# A Minibinder for an Anti-Sigma Factor Antagonist

A single tyrosine supplied the only aromatic ring in the binding site examined here. It belonged to an anti-sigma factor antagonist, and it lay on a largely helical surface where leucines, valines and methionines mingled with polar and charged side chains. The partner was a 66-residue minibinder. All structures and outcomes were computed, and none was tested by experiment.

Target sequence: MSFVQNPLSVEVTLPREDTALVTVGGYLDIDTATEFQHHLANQLHHGRRHFLLDLSAVPFMDSSGMNIVLRVYQETRELSGSVHVIAPTPAVRRVLDLTGVSLTVPVWADAEQALAQLDGRREPQVPAARQEPGARQEPEAGPGAEPGTGADD

Starting binder: MLSKKEKKEILKELIKRLKKESPPTYKKIKKEIKKPKESEKQQENLFEIAQLAFETRKNIYKKEYS

Predicted starting complex, target first:
Amino acid sequence: MSFVQNPLSVEVTLPREDTALVTVGGYLDIDTATEFQHHLANQLHHGRRHFLLDLSAVPFMDSSGMNIVLRVYQETRELSGSVHVIAPTPAVRRVLDLTGVSLTVPVWADAEQALAQLDGRREPQVPAARQEPGARQEPEAGPGAEPGTGADD
Amino acid sequence: MLSKKEKKEILKELIKRLKKESPPTYKKIKKEIKKPKESEKQQENLFEIAQLAFETRKNIYKKEYS
Repeated sequence: MSFVQNPLSVEVTLPREDTALVTVGGYLDIDTATEFQHHLANQLHHGRRHFLLDLSAVPFMDSSGMNIVLRVYQETRELSGSVHVIAPTPAVRRVLDLTGVSLTVPVWADAEQALAQLDGRREPQVPAARQEPGARQEPEAGPGAEPGTGADD
Repeated sequence: MLSKKEKKEILKELIKRLKKESPPTYKKIKKEIKKPKESEKQQENLFEIAQLAFETRKNIYKKEYS
């Protein structure tokens, strides 16, 4: 084993052929951003268009790490894909909210909610703001709405 | 490579633009950095990320509007 400063762990699974669930551990900062970018770029190269970034094991993210997230967001959008943040830690969630990144990149408590959106339960929603994501975080009035809570119903 | 002085000047312009173009975001960040223990590095990080988020929305709008 060698000493690696600020090690980054990245695990990728494919819940769908075009969708990568990317589980990240460690710091996303200037020391790790290039490696992080490489992992995401590799998935784009292999045809992934939708990214679920599980940040539940990321205690810290600075502008270098966020830059990668936002660049991949732009790249995937040009390909009719998407980027979603899953389960950010409280510290990362605070940064996302204070800076307005969460207004651009949707944030979900778990991957299944994001996958439900991708499976068409919340159909591509260029005007999706009308479906009232509200405080409840669900449903669009379209097909595939989940029972029980406001926006889904 | 930019000097530290040049980076500070860029940050000043970034903050000025953010204050004008997204007052609610600027106000949230400014309130947070008044806390006694917020480091200078953390303050820079918040403003840098806010600028990245703003530029991302602007780039998306420009591409989709055109």

In the starting model, the binder's third helix made most of the contacts, running from the target's D62 and S63 past Y73 to R77 and E78. The second helix met the target's R94, L98 and T99. A script chose the mutations, all in the binder, and each variant was built on and compared with the best design so far.

## 1. E32D

E32D probably left the binder binding far more tightly, according to the prediction, and it was carried forward. In the second helix, glutamate had formed a salt bridge with target R94 and touched L98. Aspartate, one carbon shorter, kept the bridge and lay against R94 instead of L98.

The binder shifted, losing a few contacts but bringing its first helix onto the target, with L14 against target T99 and both R17 and L18 against target L103. The shorter acid may have favored this seating.

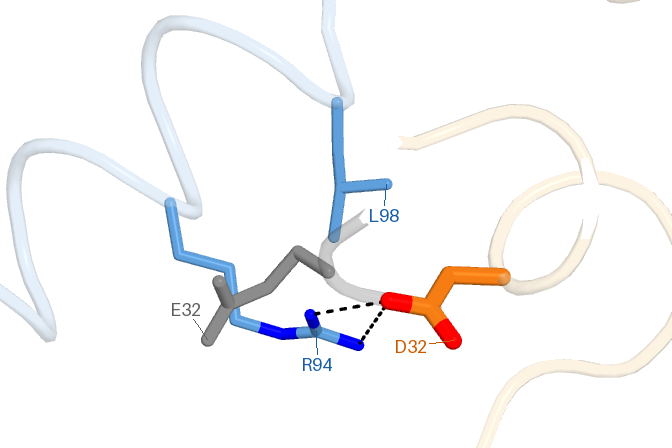
E32D near target R94 and L98, with the old binder laid onto the new pose, the old side chain gray, the new one orange and target residues blue. Only one of the repeated predictions is pictured each time, with dashes for its possible hydrogen bonds; the text goes by what most predictions agree on, which may be fewer bonds.

## 2. L52E and T56V

With L52E and T56V present, the predicted hold on the target loosened greatly, and the pair was discarded. In the third helix, L52 had rested on target N67 and T56 on target Y73. The variant had no reliable pose. Replacing leucine with a charge at the interface could be costly, but this comparison could not separate the mutations.

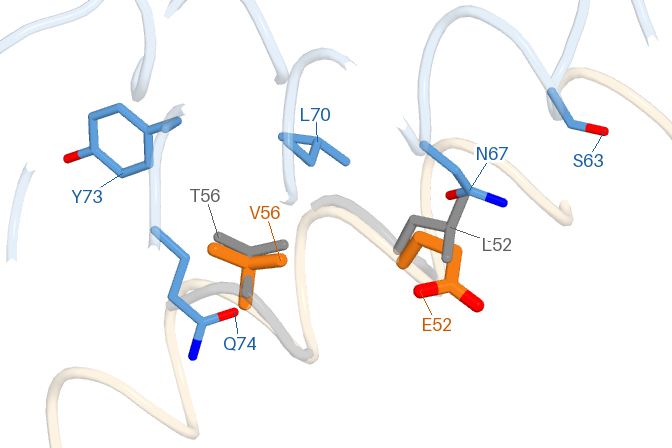
L52E and T56V near target S63, N67, L70, Y73 and Q74.

## 3. K16R and R17Y

The variant carrying K16R and R17Y was a stronger predicted binder and became the best design so far. Neither residue at position 16, in the first helix, made a steady contact. R17 had touched target L103 and hydrogen-bonded to T104. Tyrosine preserved both interactions and added a hydrogen bond to the L103 backbone.

As the pose adjusted, binder S22 reached target L103 and L18 drew back. A ring with a hydroxyl plausibly suited this mix of nonpolar surface and polar groups, although the two mutations shared the result.

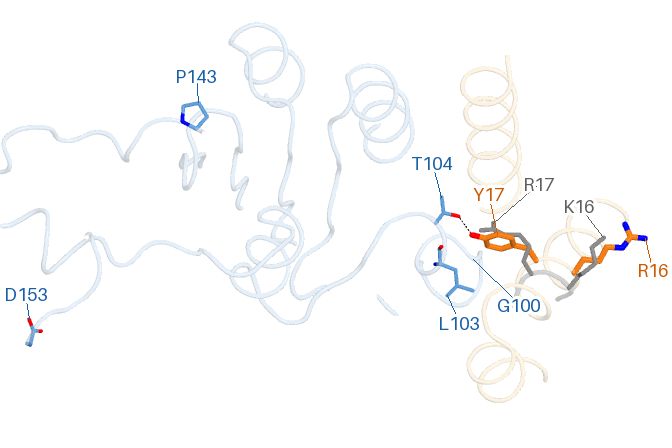
K16R and R17Y, with target G100, L103 and T104 among the residues drawn.

## 4. D32E and E64N

D32E and E64N together left predicted binding far weaker and were not kept. Binder D32 had paired with target R94, and E64, near the end of the third helix, with target R77. One mutation lengthened an acid and the other removed a charge, and no dependable pose emerged. The first reversed an earlier gain, but its share of the loss was not isolated.

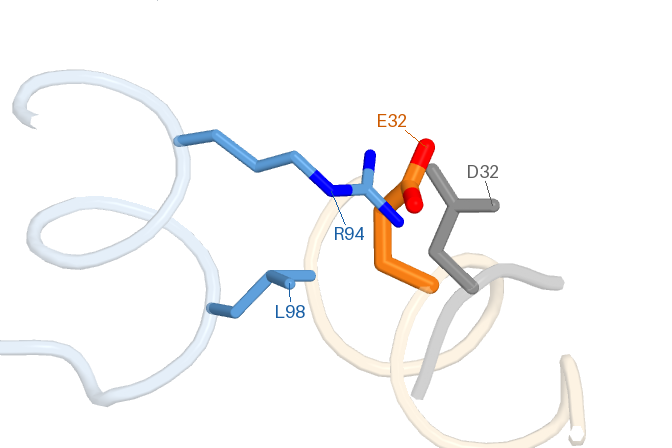
D32E laid onto the earlier pose, near target R94 and L98.

## 5. I60T

Once I60T was present, the modelled hold loosened, so isoleucine stayed. From the third helix, I60 had spanned target Y73, Q74 and R77. Threonine reached only R77, and in the shifted pose binder R57 lost its hydrogen bond to target T104. The smaller, more polar side chain apparently covered too little of the ring and its neighbors.

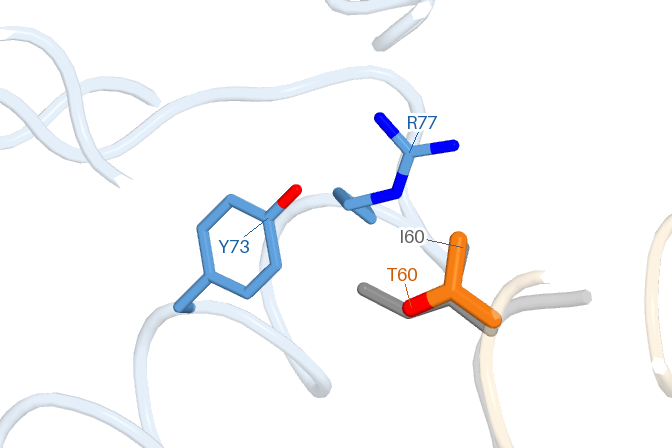
I60T near target Y73 and R77.

## 6. E64K

The E64K variant was predicted to be about as effective a binder, and it was not adopted. Lysine gave up the salt bridge to target R77 and only grazed P147 in the target's tail. Meanwhile, binder Y17 gained a hydrogen bond to the backbone of target T104. The bridge seemed dispensable, perhaps because water competes well for charges at the rim of an interface.

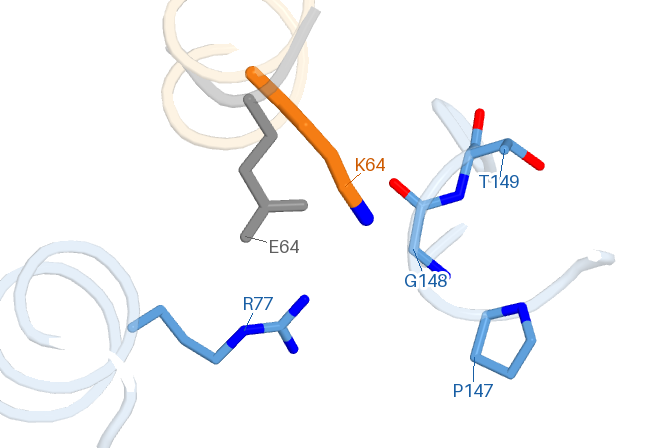
E64K near target R77, P147, G148 and T149.

## 7. S22Y

S22Y probably weakened binding greatly, as modelled, and was set aside. Binder S22, in the loop after the first helix, had nestled against target L103. With tyrosine there, no convincing pose was found. The ring may have been too large for the space or may have disturbed the loop.

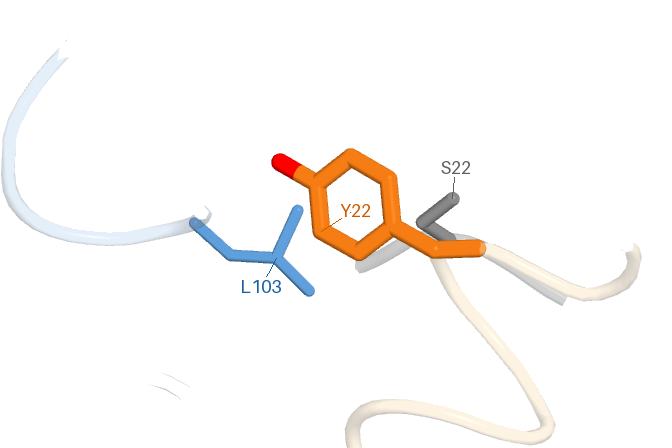
S22Y laid onto the earlier pose, near target L103.

## 8. L14W

With L14W in place, the computed grip loosened sharply, and leucine was retained. In the first helix, L14 had touched target T99, whereas tryptophan reached both T99 and G100. Other contacts also appeared as the binder moved, but its Y17 lost the hydrogen bonds to target L103 and T104. The bulky ring seemed to buy extra contact at the expense of well-placed polar interactions.

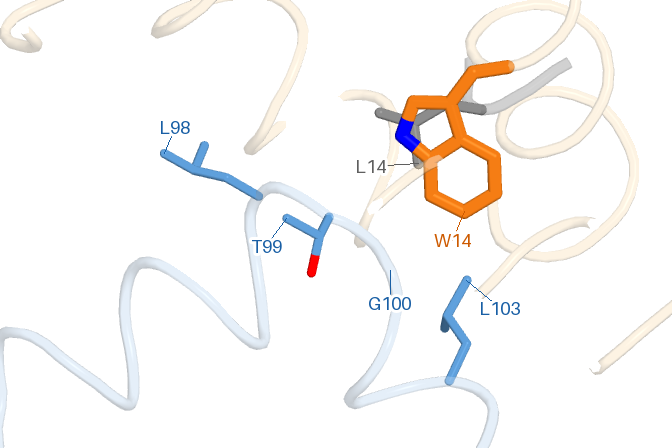
L14W near target L98, T99, G100 and L103.

## 9. L14Q

The L14Q variant was a far weaker predicted binder and was dropped. Glutamine made no lasting contact in place of leucine's with target T99, and binder Y17 lost its hold on target L103 and T104. Taken with the tryptophan result, this suggested that a medium-sized nonpolar residue at position 14 helped to position the first helix.

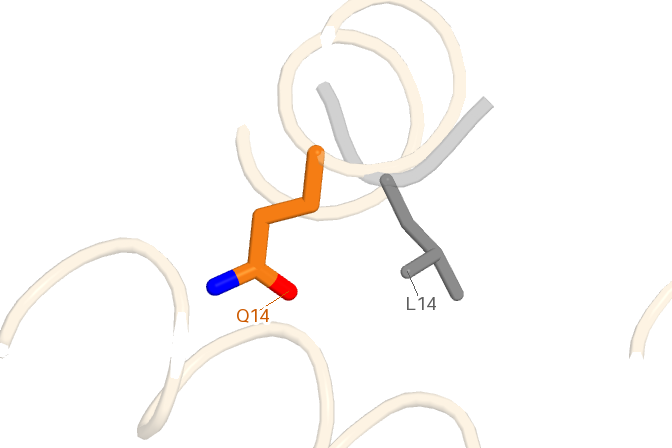
Close-up of L14Q, with no target residue near enough to be drawn.

## 10. L18V and R57E

L18V and R57E left the binder binding far less tightly in the prediction, and neither was kept. In the first helix, L18 had only brushed target D97, G100 and L103, while valine settled against L103. In the third, R57 had both lain against and hydrogen-bonded to target T104, while glutamate kept only a hydrogen bond. Binder S22 also left target L103. These modest changes did not clearly explain so large a loss.

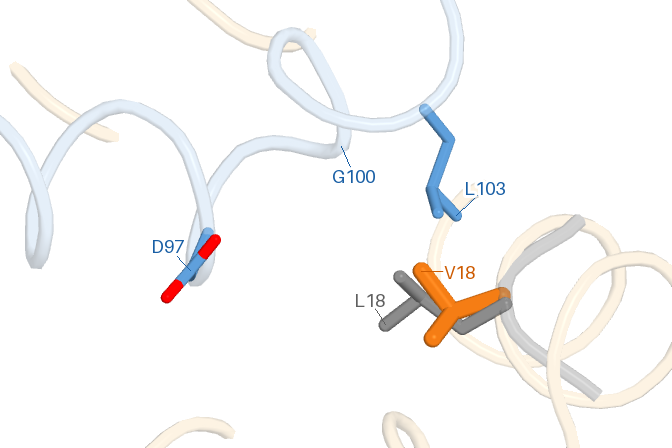
L18V near target D97, G100 and L103.

## 11. T56V

With T56V alone, the predicted hold stayed about the same, and the best design so far was unchanged. Threonine had touched target Y73. Valine, similar in shape but nonpolar, touched L70, Y73 and Q74, while binder I49 lost contact with target D62. The hydroxyl thus seemed unnecessary. This cast suspicion on L52E in variant 2, although that pair had been tried in an earlier design.

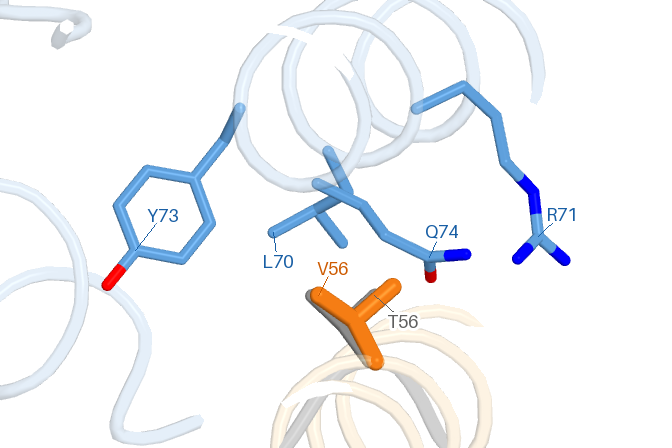
T56V near target L70, R71, Y73 and Q74.

## 12. Q42R

The Q42R variant was computed to be a much weaker binder and was rejected. Q42, in the third helix, had made no steady contact with the target, yet arginine left the complex without a trustworthy pose. The contacts offered no explanation.

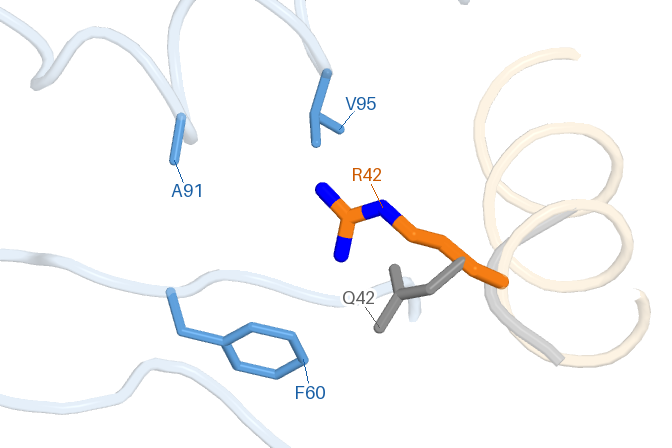
Q42R laid onto the earlier pose, near target F60, A91 and V95.

## 13. E21P and Q42H

E21P and Q42H probably left binding far weaker, by prediction, and went no further. Binder E21 had leaned on target L103 from the end of the first helix, while Q42 had no regular partner. The variant could not be placed with confidence. Proline lacks a backbone hydrogen-bond donor and may have distorted the helix, but histidine could also have contributed, since position 42 had already proved sensitive.

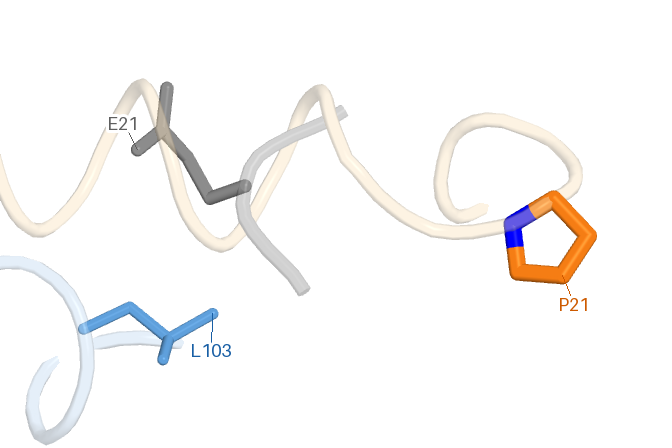
E21P laid onto the earlier pose, near target L103.

## 14. I49L

When I49L was present, the modelled hold loosened greatly, and isoleucine remained. At the center of the third helix, I49 had contacted target D62, S63, M66 and T99. Leucine exchanged D62 for V101. The binder moved and formed some new contacts, but its L14 left target T99 and its Y17 lost the hydrogen bonds to target L103 and T104. Because the two side chains are isomers, the position of the branch probably mattered to the seating of the whole binder.

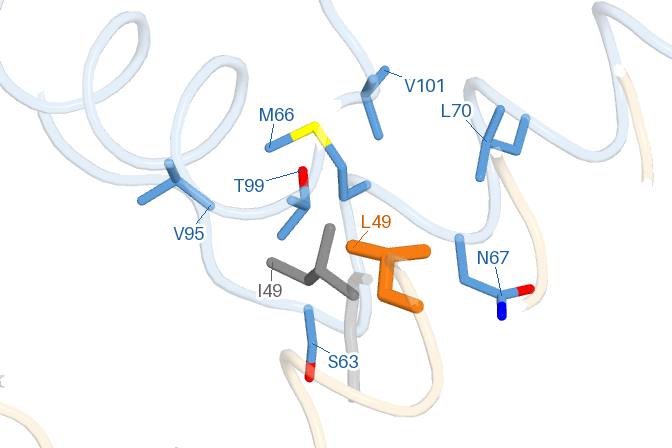
I49L among target S63, M66, N67, L70, V95, T99 and V101.

## 15. Y17N

The Y17N variant was a weaker predicted binder, so tyrosine was kept. Asparagine scarcely reached target L103 and reproduced none of tyrosine's hydrogen bonds. Despite gains elsewhere, binder S22 lost target L103 and binder R57 lost its bond to target T104. Position 17 appeared to need reach as well as polarity, both of which arginine and tyrosine had offered.

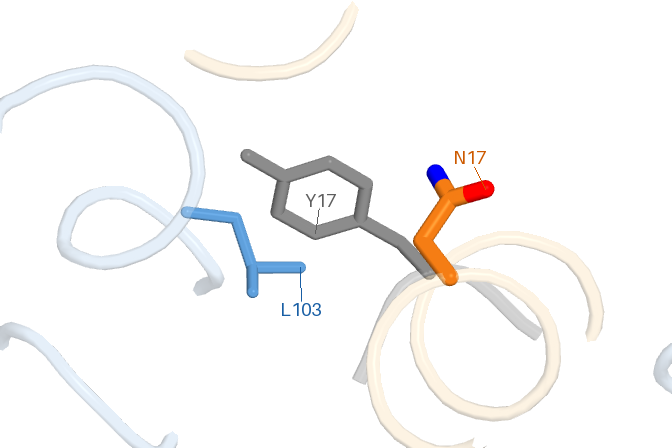
Y17N near target L103.

## 16. I49N and T56M

I49N and T56M left predicted binding much weaker and were discarded. Binder I49 had fitted among target D62, S63, M66 and T99, and T56 had rested on target Y73. No credible pose remained. An amide in a spot that had not tolerated even leucine was a likely cause, though the longer methionine was never tried alone.

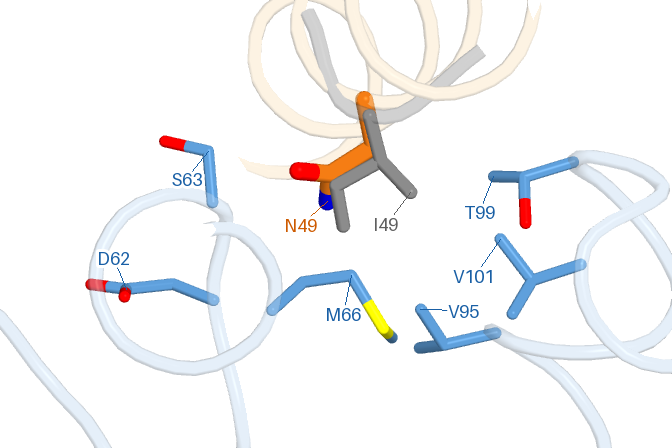
I49N laid onto the earlier pose, near target D62, S63, M66, V95, T99 and V101.

## 17. D32R

With D32R present, the expected hold loosened drastically, and aspartate stayed. The mutation replaced the acidic partner of target R94 with a long, positive side chain, and no reliable pose was obtained. Repulsion and added bulk were both plausible causes, consistent with the earlier preference for the shorter acid.

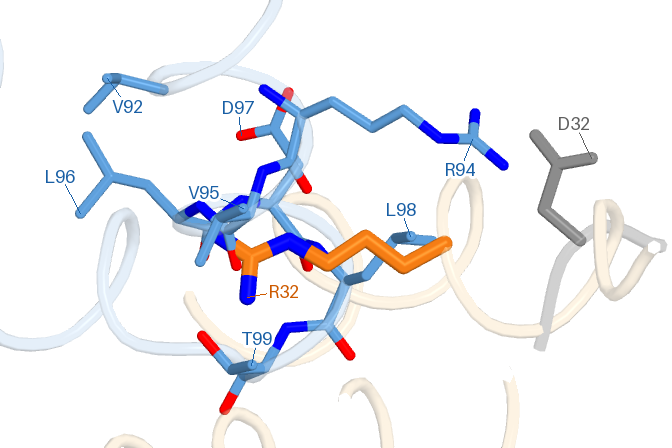
D32R laid onto the earlier pose, near target residues including R94, D97 and L98.

## 18. N45H

The N45H variant was modelled as a roughly equal binder and was not taken up. Early in the third helix, N45 had touched target D62 and hydrogen-bonded to both the side chain and backbone of S63. Histidine kept all but the backbone bond, and binder E48 moved against target S63. Either polar residue seemed able to serve here.

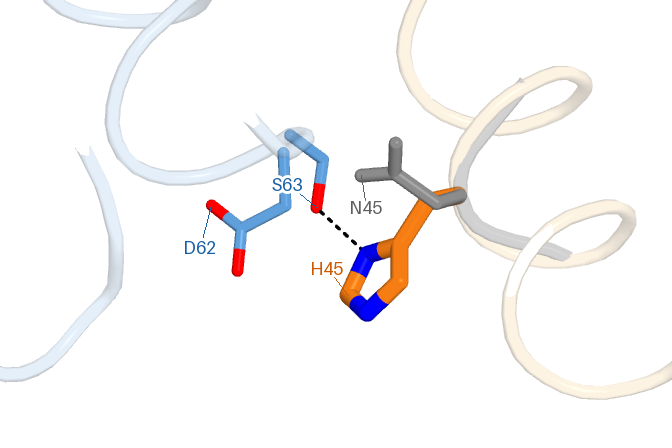
N45H near target D62 and S63.

## 19. L52K and K63N

L52K and K63N probably left the binder far weaker, as computed, and were not retained. In the third helix, L52 had lain on target N67, and K63 had formed a salt bridge with target E78. The variant lacked a dependable pose. Both variants with a charge at position 52 had now fared badly, but each carried a second mutation, and removing the partner of target E78 may have mattered here.

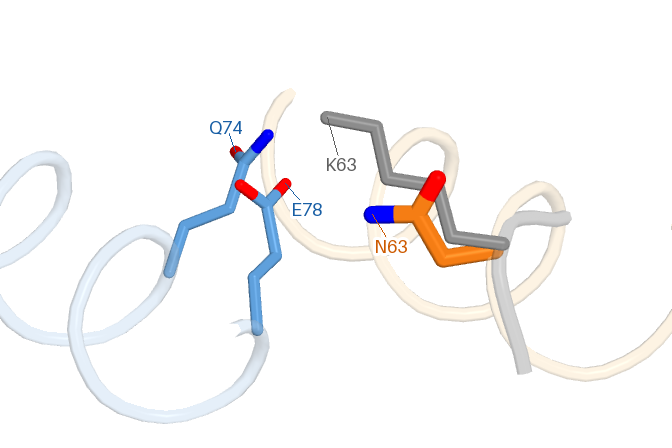
K63N laid onto the earlier pose, near target Q74 and E78.

## What the predictions favored

The best design overall was variant 3, which carried K16R, R17Y and E32D. It had a confidently modelled interface and was predicted to bind far more tightly than the starting binder.

Final binder: MLSKKEKKEILKELIRYLKKESPPTYKKIKKDIKKPKESEKQQENLFEIAQLAFETRKNIYKKEYS

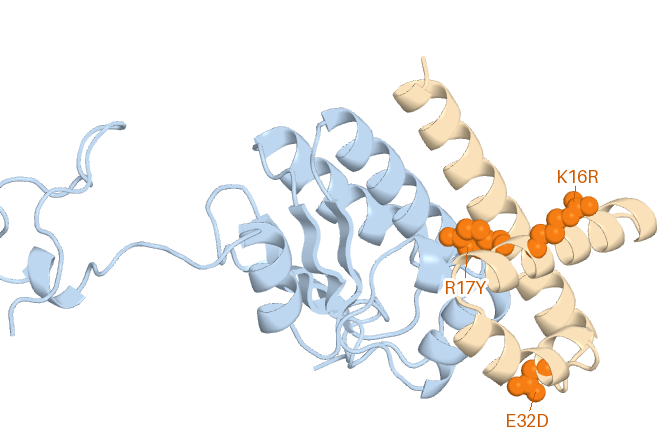
The final complex, with the target pale blue, the binder pale orange and the side chains that differ from the start as orange spheres.

The predictions favored a third helix anchored by precisely shaped nonpolar residues: isoleucine at 49 against target M66 and T99, and isoleucine at 60 across target Y73, Q74 and R77. Leucine at 52 and arginine at 57 were prudent to keep, although they were changed only in pairs. There was more freedom at 45 (asparagine or histidine), 56 (threonine or valine) and 64, where even a charge reversal was tolerated.

Elsewhere, the predictions favored a short acid at binder position 32 facing target R94, leucine at 14 against target T99, and a long hydrogen-bonding residue at 17, best of those tried tyrosine, against target L103 and T104. They disfavored a positive charge at 32, arginine at 42, bulky rings at 14 or 22, and polar replacements at 14 or 60. Above all, they gave no reward for extra contacts that came at the cost of the first helix's hydrogen bonds to target L103 and T104.